Reading a nanobody interface with a PemK/MazF family toxin

The target is a bacterial type II toxin-antitoxin system PemK/MazF family toxin: MKRGEVRWHTFKPPDKQRPVVILTRDSVIDYMDRITIAPITTTIRDIPTEVYLTPAHGVPRVSVVSLDNITTIQKHLIGRLITVLPPEKIDEIENAICFALGIDR

The starting binder is a nanobody (VHH): EVQLVESGGGLVQPGGSLTLSCAASGFTFSNYYMAWYRQAPGKKRELVAGVGIRGRTEYMDSVKGRFTISRDNAKNSVYLQMNSLRAEDTAVYYCAAIPTSPPDIEYWGQGTLVTVSS

Structure prediction before any mutation:
Amino acid sequence: MKRGEVRWHTFKPPDKQRPVVILTRDSVIDYMDRITIAPITTTIRDIPTEVYLTPAHGVPRVSVVSLDNITTIQKHLIGRLITVLPPEKIDEIENAICFALGIDR
Amino acid sequence: EVQLVESGGGLVQPGGSLTLSCAASGFTFSNYYMAWYRQAPGKKRELVAGVGIRGRTEYMDSVKGRFTISRDNAKNSVYLQMNSLRAEDTAVYYCAAIPTSPPDIEYWGQGTLVTVSS
């Protein structure tokens, strides 16, 4: 499991299975019980806290990573790998995180 | 009745330019992510460019810097400006309306052929 991986996760009802992006840095993942993630959704608002993914990135349809919904989930509940995001998408996600949290440096 | 009607396809020489247009009717255009897909013979359909409801754009890597997608909500239209065309851009190009809210469904046009050849 590494930062930037897209994996399956089952949220509580009414949500079922949803892709999530691993955000926790690689160096600590093995020591953590809980992992920070952002969900991927096809409900698109087209706002600065959303990062587009297309089938070229390994998702089945146009969707967004939602950095408004960053959360921590139990590592052992994170499912199988779907895809690994390219570096340019990780950069977009990092910028969206900074916007969502008001980190302006 | 929902309609997406593509136009602007044709034969063009390598290095040339074309503008594709898609006129939409029968649904709330401003609520849909609009996209151009293409399919070459024997290949899978692929997303070329998309534009969101607030105007954010996304492009496949091989067309970045050459193609520009735009939308005009007042005219219910989406456009694809294609510059510096290459032989590998030869395909049938489809206009698609992709829902941003369940339970809405996606809509597709009939396609327009673009041929890049000497």
């Amino acid at each position: 499991m590494k930062r930037g991986e897209v994996r399956w996760h089952t949220f509580k009802p009414p949500d079922k299975q949803r892709p999530v992006v691993i955000l926790t840095r690689d160096s600590v993942i093995d020591y953590m019980d809980r992992i920070t993630i952002a969900p991927i959704t096809t409900t698109i608002r087209d706002i600065p806290t959303e990062v587009y993914l297309t089938p070229a990135h390994g998702v089945p349809r146009v969707s967004v990573v939602s950095l408004d919904n960053i959360t921590t989930i139990q590592k052992h509940l994170i499912g199988r790998l779907i895809t690994v995001l390219p570096p340019e998408k990780i950069d977009e996600i990092e910028n969206a995180i900074c916007f969502a949290l008001g980190i302006d440096r | 009745e929902v309609q997406l009607v593509e136009s602007g396809g044709g034969l063009v020489q390598p290095g040339g330019s074309l503008t594709l247009s898609c006129a939409a009717s029968g649904f709330t255009f401003s609520n849909y992510y609009m996209a151009w897909y293409r399919q070459a013979p024997g290949k899978k359909r692929e997303l070329v460019a998309g534009v969101g409801i607030r105007g954010r754009t996304e492009y496949m890597d091989s067309v970045k810097g050459r193609f520009t997608i735009s939308r005009d909500n007042a005219k219910n239209s989406v456009y694809l400006q294609m510059n510096s065309l290459r032989a590998e851009d030869t395909a049938v190009y489809y206009c698609a309306a992709i829902p941003t809210s369940p339970p809405d469904i996606e809509y597709w046009g009939q396609g327009t052929l673009v041929t890049v050849s000497s």

The site on the target includes a loop from T42 to P48, with acidic D46 among mostly uncharged neighbours, a hydrophobic patch at Y52 and V62, and the charged residues R61, E88, K89 and E92. Numbering is sequential along each chain and follows no antibody scheme. All structures and outcomes here are computed, and confirming them would take experiments. Each variant is made from the running best, initially the starting binder, and compared with it.

1. Problem: What does R54K, in CDR2, do? Solution: Predicted affinity decreases sharply. Binder R54 lies against target D46 and I47 and hydrogen-bonds to the backbone of target R45, whereas the lysine variant cannot be placed reliably. Positive charge alone is apparently not enough.

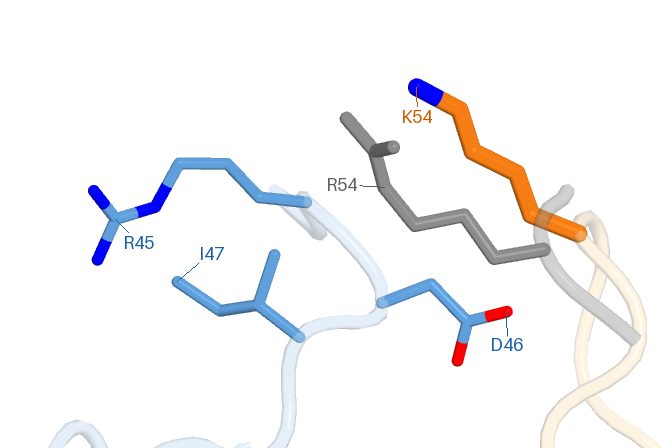
R54K is shown with the old side chain in gray, the new one in orange, and target R45, D46 and I47 in blue. Each close-up shows one of several predicted models, with close polar atoms joined by dashes; some don't hold up in repeat predictions, and the text doesn't count them.

2. Problem: How does E58R, in CDR2, fare? Solution: It is predicted to be very harmful. Binder E58 forms a salt bridge with target K89, despite sitting near acidic target E92. With arginine the binding mode is uncertain, plausibly because attraction to K89 becomes repulsion.

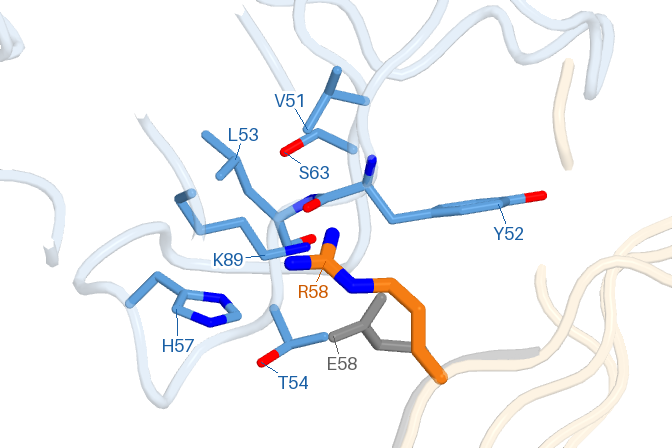
E58R is laid onto the earlier design's pose, near target Y52, T54, H57 and K89.

3. Problem: What follows from I53P, in CDR2? Solution: Predicted affinity increases, and this variant becomes the running best. Isoleucine makes a backbone hydrogen bond to target D46, while proline rests against that residue instead. Proline has no backbone NH to donate, but its ring may hold CDR2 in a shape that suits the target loop.

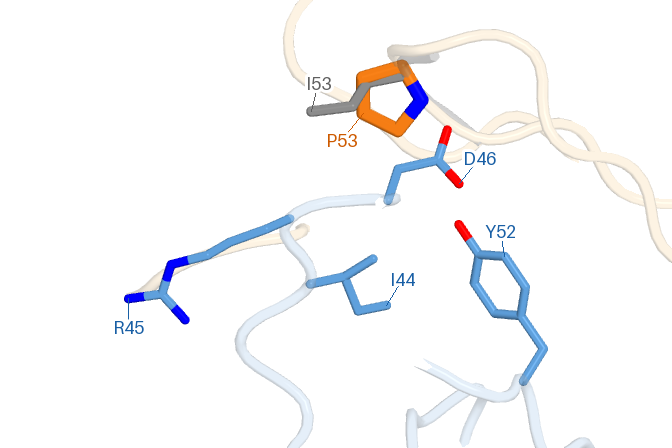
I53P is shown with target I44, R45, D46 and Y52.

4. Problem: What is the effect of T100N, in CDR3? Solution: The variant is a much poorer predicted binder. Binder T100 nestles against target I44, and their backbones share a hydrogen bond. Asparagine yields no dependable model of the complex, perhaps because it lacks threonine's branched shape and methyl group.

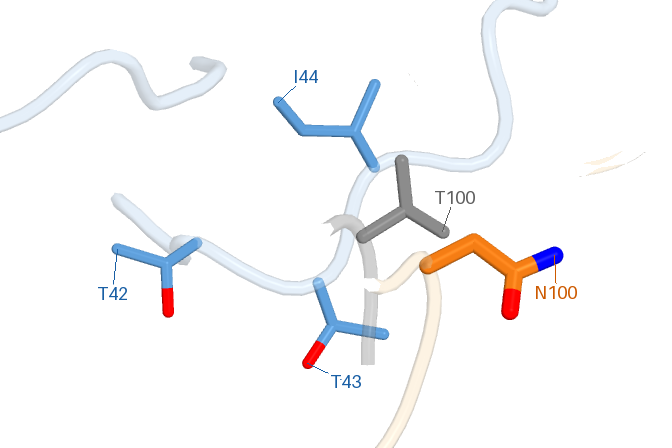
T100N is shown with target T42, T43 and I44.

5. Problem: How do S30T in CDR1 and G55K in CDR2 fare together? Solution: The pair is predicted to be helpful, and both edits join P53 in the running best. Binder position 30 has no lasting target contact before or after, and position 55 keeps its backbone hydrogen bond to target D46. The contacts do not explain the gain, and neither edit can be credited alone.

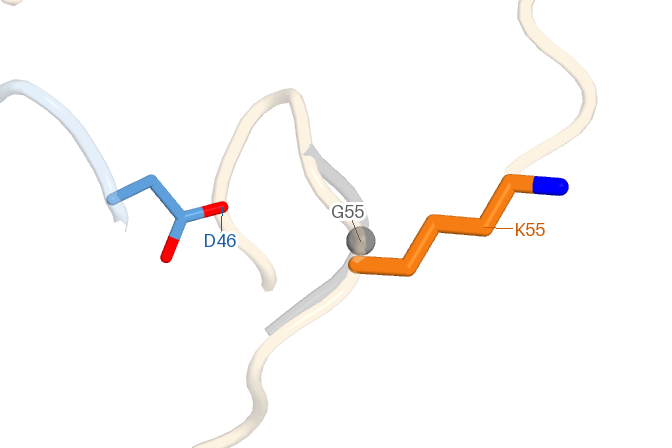
G55K is shown with target D46.

6. Problem: What happens with E106N, in CDR3? Solution: It is expected to hurt considerably. In the running best, binder E106 forms a salt bridge with target R61. Shorter, neutral asparagine cannot supply that pairing, which may be why the variant has no convincing placement.

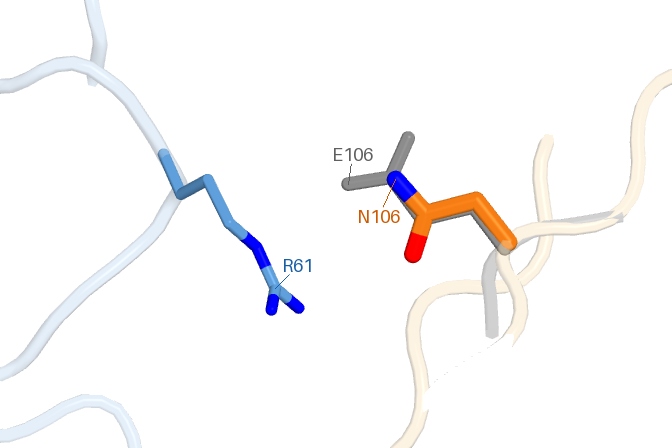
E106N is laid onto the earlier design's pose, beside target R61.

7. Problem: What does Y33D, in CDR1, do? Solution: Predicted affinity decreases greatly. The ring of binder Y33 lies against target Y52 and V62, while the aspartate variant has no clear binding mode. A small, charged side chain probably suits this hydrophobic patch poorly.

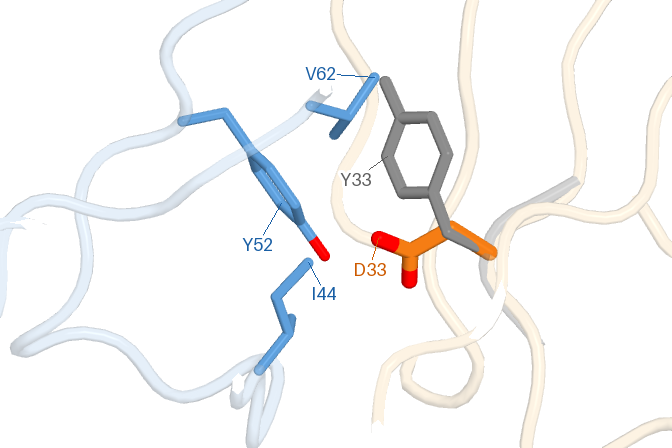
Y33D is laid onto the earlier design's pose, near target I44, Y52 and V62.

8. Problem: What comes of combining E58Q in CDR2 with P102H in CDR3? Solution: The variant is far inferior by the score. Binder E58 contacts target Y52 and pairs with target K89, while binder P102 only grazes target T43. The edited complex is too uncertain to interpret. Losing the charge pair may matter, but the two effects cannot be separated.

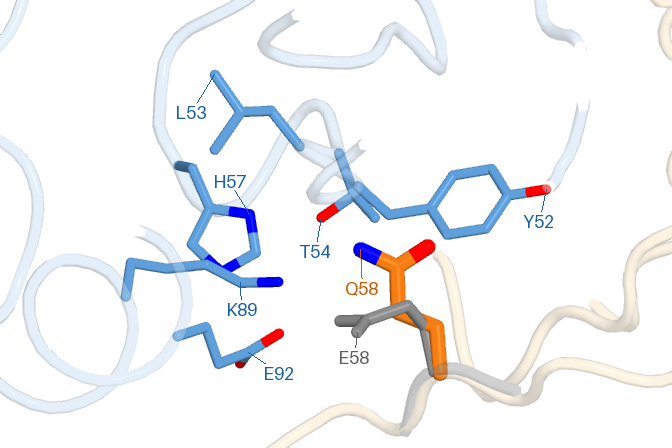
E58Q is laid onto the earlier design's pose, near target Y52, K89 and E92.

9. Problem: How does R56G, in CDR2, fare? Solution: It is predicted to be very harmful. Binder R56 lies along target D46 and I47 and hydrogen-bonds to the backbones of target I47 and E50. Glycine makes only a backbone hydrogen bond to D46, and binder I98 loses contact with target V62. The long side chain seems to anchor CDR2.

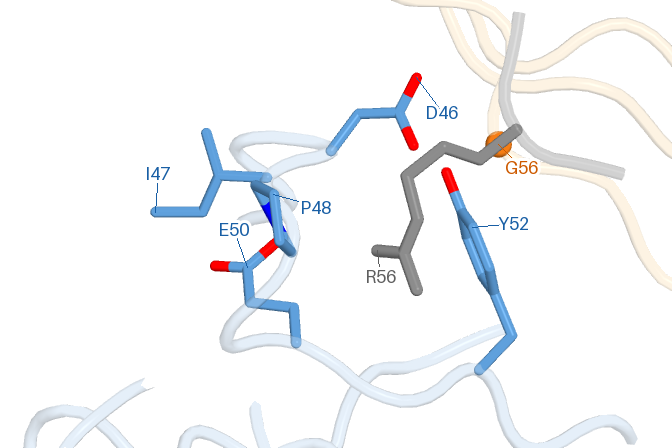
R56G is shown with target D46, I47, P48, E50 and Y52.

10. Problem: What does E58R do now that the binder carries T30, P53 and K55? Solution: Once more, predicted affinity decreases steeply. Glutamate touches target Y52 and pairs with target K89, whereas arginine leaves the binder's position unresolved. The intervening edits apparently do not offset the charge reversal.

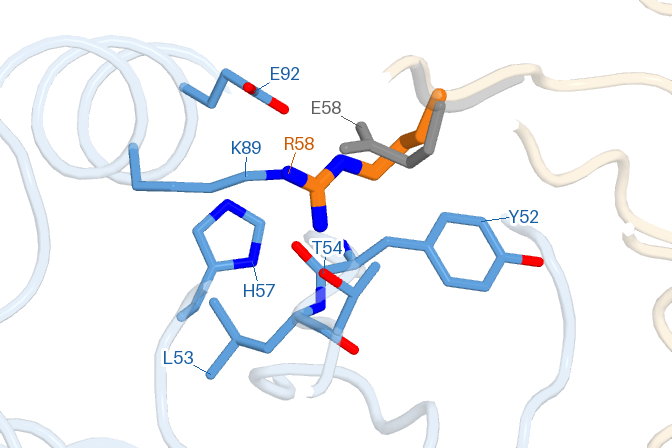
E58R is laid onto the earlier design's pose, near target Y52, K89 and E92.

11. Problem: What is the effect of R56Q? Solution: The variant is a far poorer predicted binder. Glutamine leans on target Y52 in place of arginine's contacts, and binder K55 loses its hydrogen bond to target D46. New contacts do form: binder R54 bonds to the backbone of target D46, binder E58 meets target T54, and binder K64 pairs with target E88. They seem not to replace arginine's hold on the target backbone.

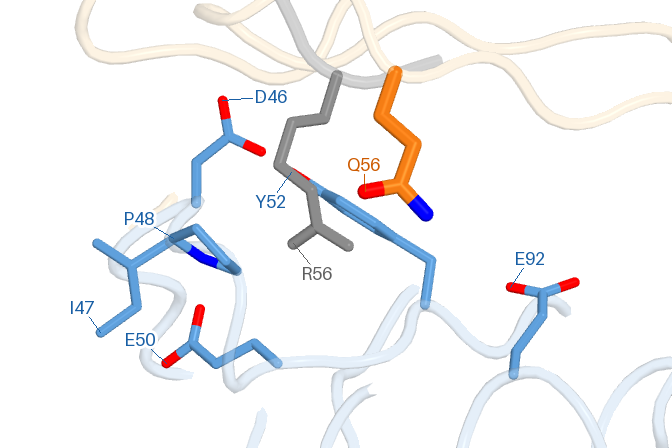
R56Q is shown with target D46, I47, E50, Y52 and E92.

12. Problem: What happens with R56Y? Solution: It is expected to hurt badly, and no trustworthy arrangement of the complex emerges. Tyrosine is large, but its rigid ring and single hydroxyl probably cannot reproduce arginine's hydrogen bonds to target I47 and E50.

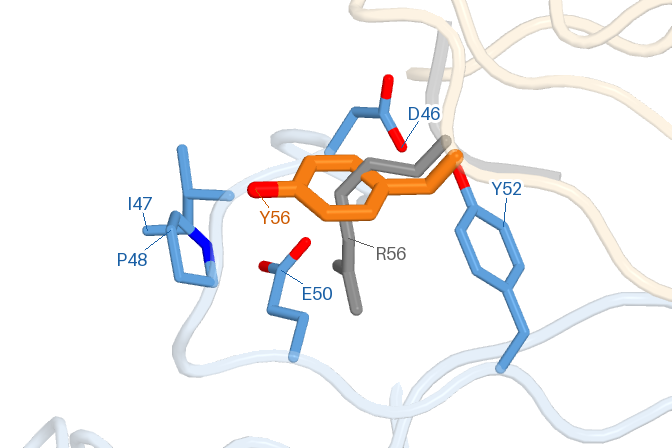
R56Y is shown with target D46, I47, P48, E50 and Y52.

13. Problem: What does P102Q, in CDR3, do? Solution: Predicted affinity decreases sharply. Binder P102 merely brushes target T43, so contacts do not explain why the variant cannot be placed reliably. Proline may instead maintain the shape of CDR3, which could also bear on variant 8.

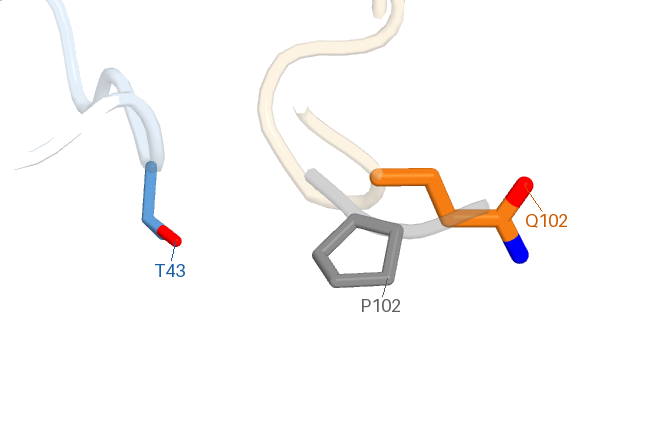
P102Q is shown with target T43.

14. Problem: How do Y33R in CDR1 and R56N in CDR2 fare together? Solution: The pair is far inferior by the score. It removes both the ring that meets target Y52 and V62 and the arginine that holds the target backbone, leaving the binding mode in doubt. Either edit or both could be responsible.

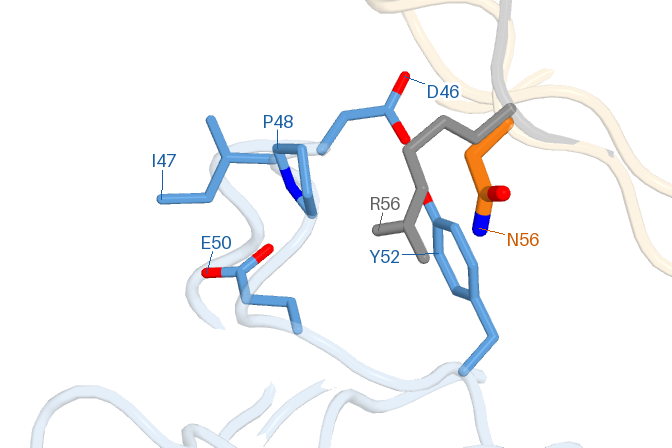
R56N is laid onto the earlier design's pose, near target D46, I47 and E50.

15. Problem: What follows from R54G, in CDR2? Solution: It is predicted to be strongly harmful. Glycine keeps the backbone hydrogen bond to target D46 but gives up arginine's close fit against D46 and I47. Binder K55 loses its bond to D46, binder R56 trades target I47 for Y52, and binder P102 settles against target T43. As with R54K, arginine's long, flat-tipped side chain seems hard to replace.

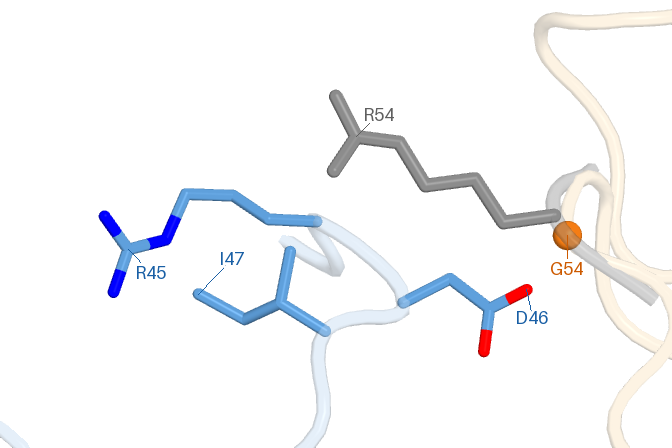
R54G is shown with target R45, D46 and I47.

16. Problem: What is the effect of Y33F, in CDR1? Solution: The variant is a better predicted binder and becomes the running best. Phenylalanine keeps the contacts with target Y52 and V62, and binder R56 gains one with target P48. The ring appears to be what this patch needs, and dropping the hydroxyl may lower the cost of burying it.

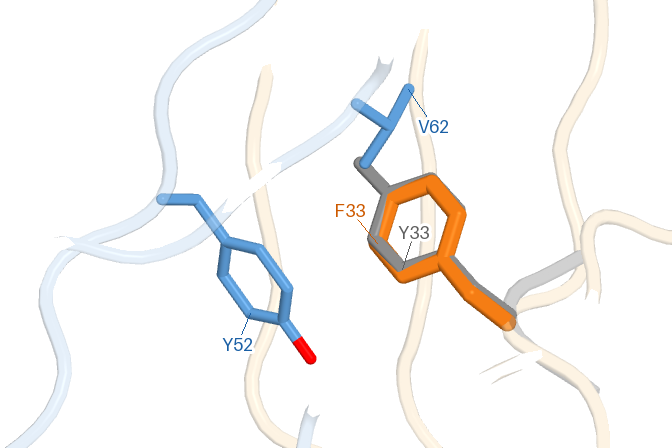
Y33F is shown with target Y52 and V62.

17. Problem: How does F33N fare? Solution: It is expected to hurt greatly. Binder F33 covers target Y52 and V62, while the asparagine variant has no well-defined placement. Since neutral asparagine fares poorly as aspartate does, loss of the ring is a likelier cause than charge alone.

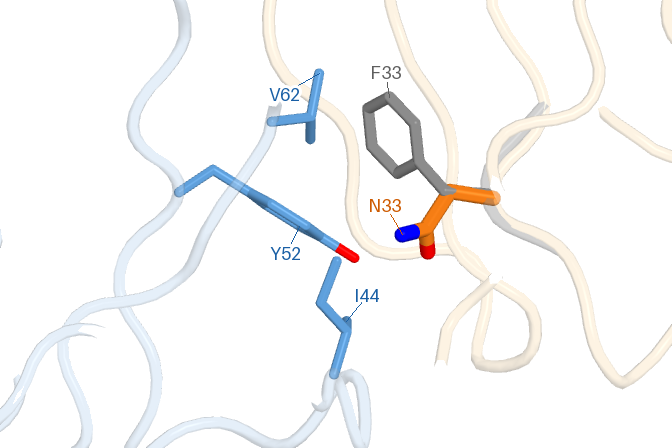
F33N is laid onto the earlier design's pose, near target I44, Y52 and V62.

The overall best is variant 16, which carries S30T, Y33F, I53P and G55K and is a far better predicted binder than the start: EVQLVESGGGLVQPGGSLTLSCAASGFTFTNYFMAWYRQAPGKKRELVAGVGPRKRTEYMDSVKGRFTISRDNAKNSVYLQMNSLRAEDTAVYYCAAIPTSPPDIEYWGQGTLVTVSS

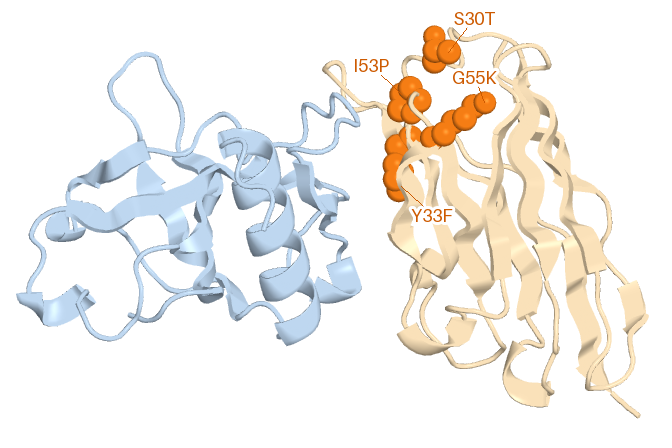
The whole final complex is shown with the target in pale blue, the binder in pale orange, and side chains that differ from the start as orange spheres.

The predictions favor a binder whose CDR2 fits closely against target D46, I47 and P48, with proline at binder position 53 and arginines at 54 and 56. Binder K55 and T30 are supported only as a pair. The target's Y52 and V62 patch prefers an aromatic ring at binder position 33, phenylalanine over tyrosine, with binder I98 also touching V62. In CDR3, the predictions favor threonine at 100, against target I44, and proline at 102.

Around this core, the modelled charges are complementary. Binder E58 meets target K89, and binder E106 meets target R61. Binder D104 also pairs with R61, and binder K64 with target E88, though neither is tested by an edit. The changes to avoid are non-aromatic polar residues at binder position 33, removal of the acids at 58 and 106, and replacement of R54, R56, T100 or P102, where even a swap as mild as R54K is predicted to be very harmful.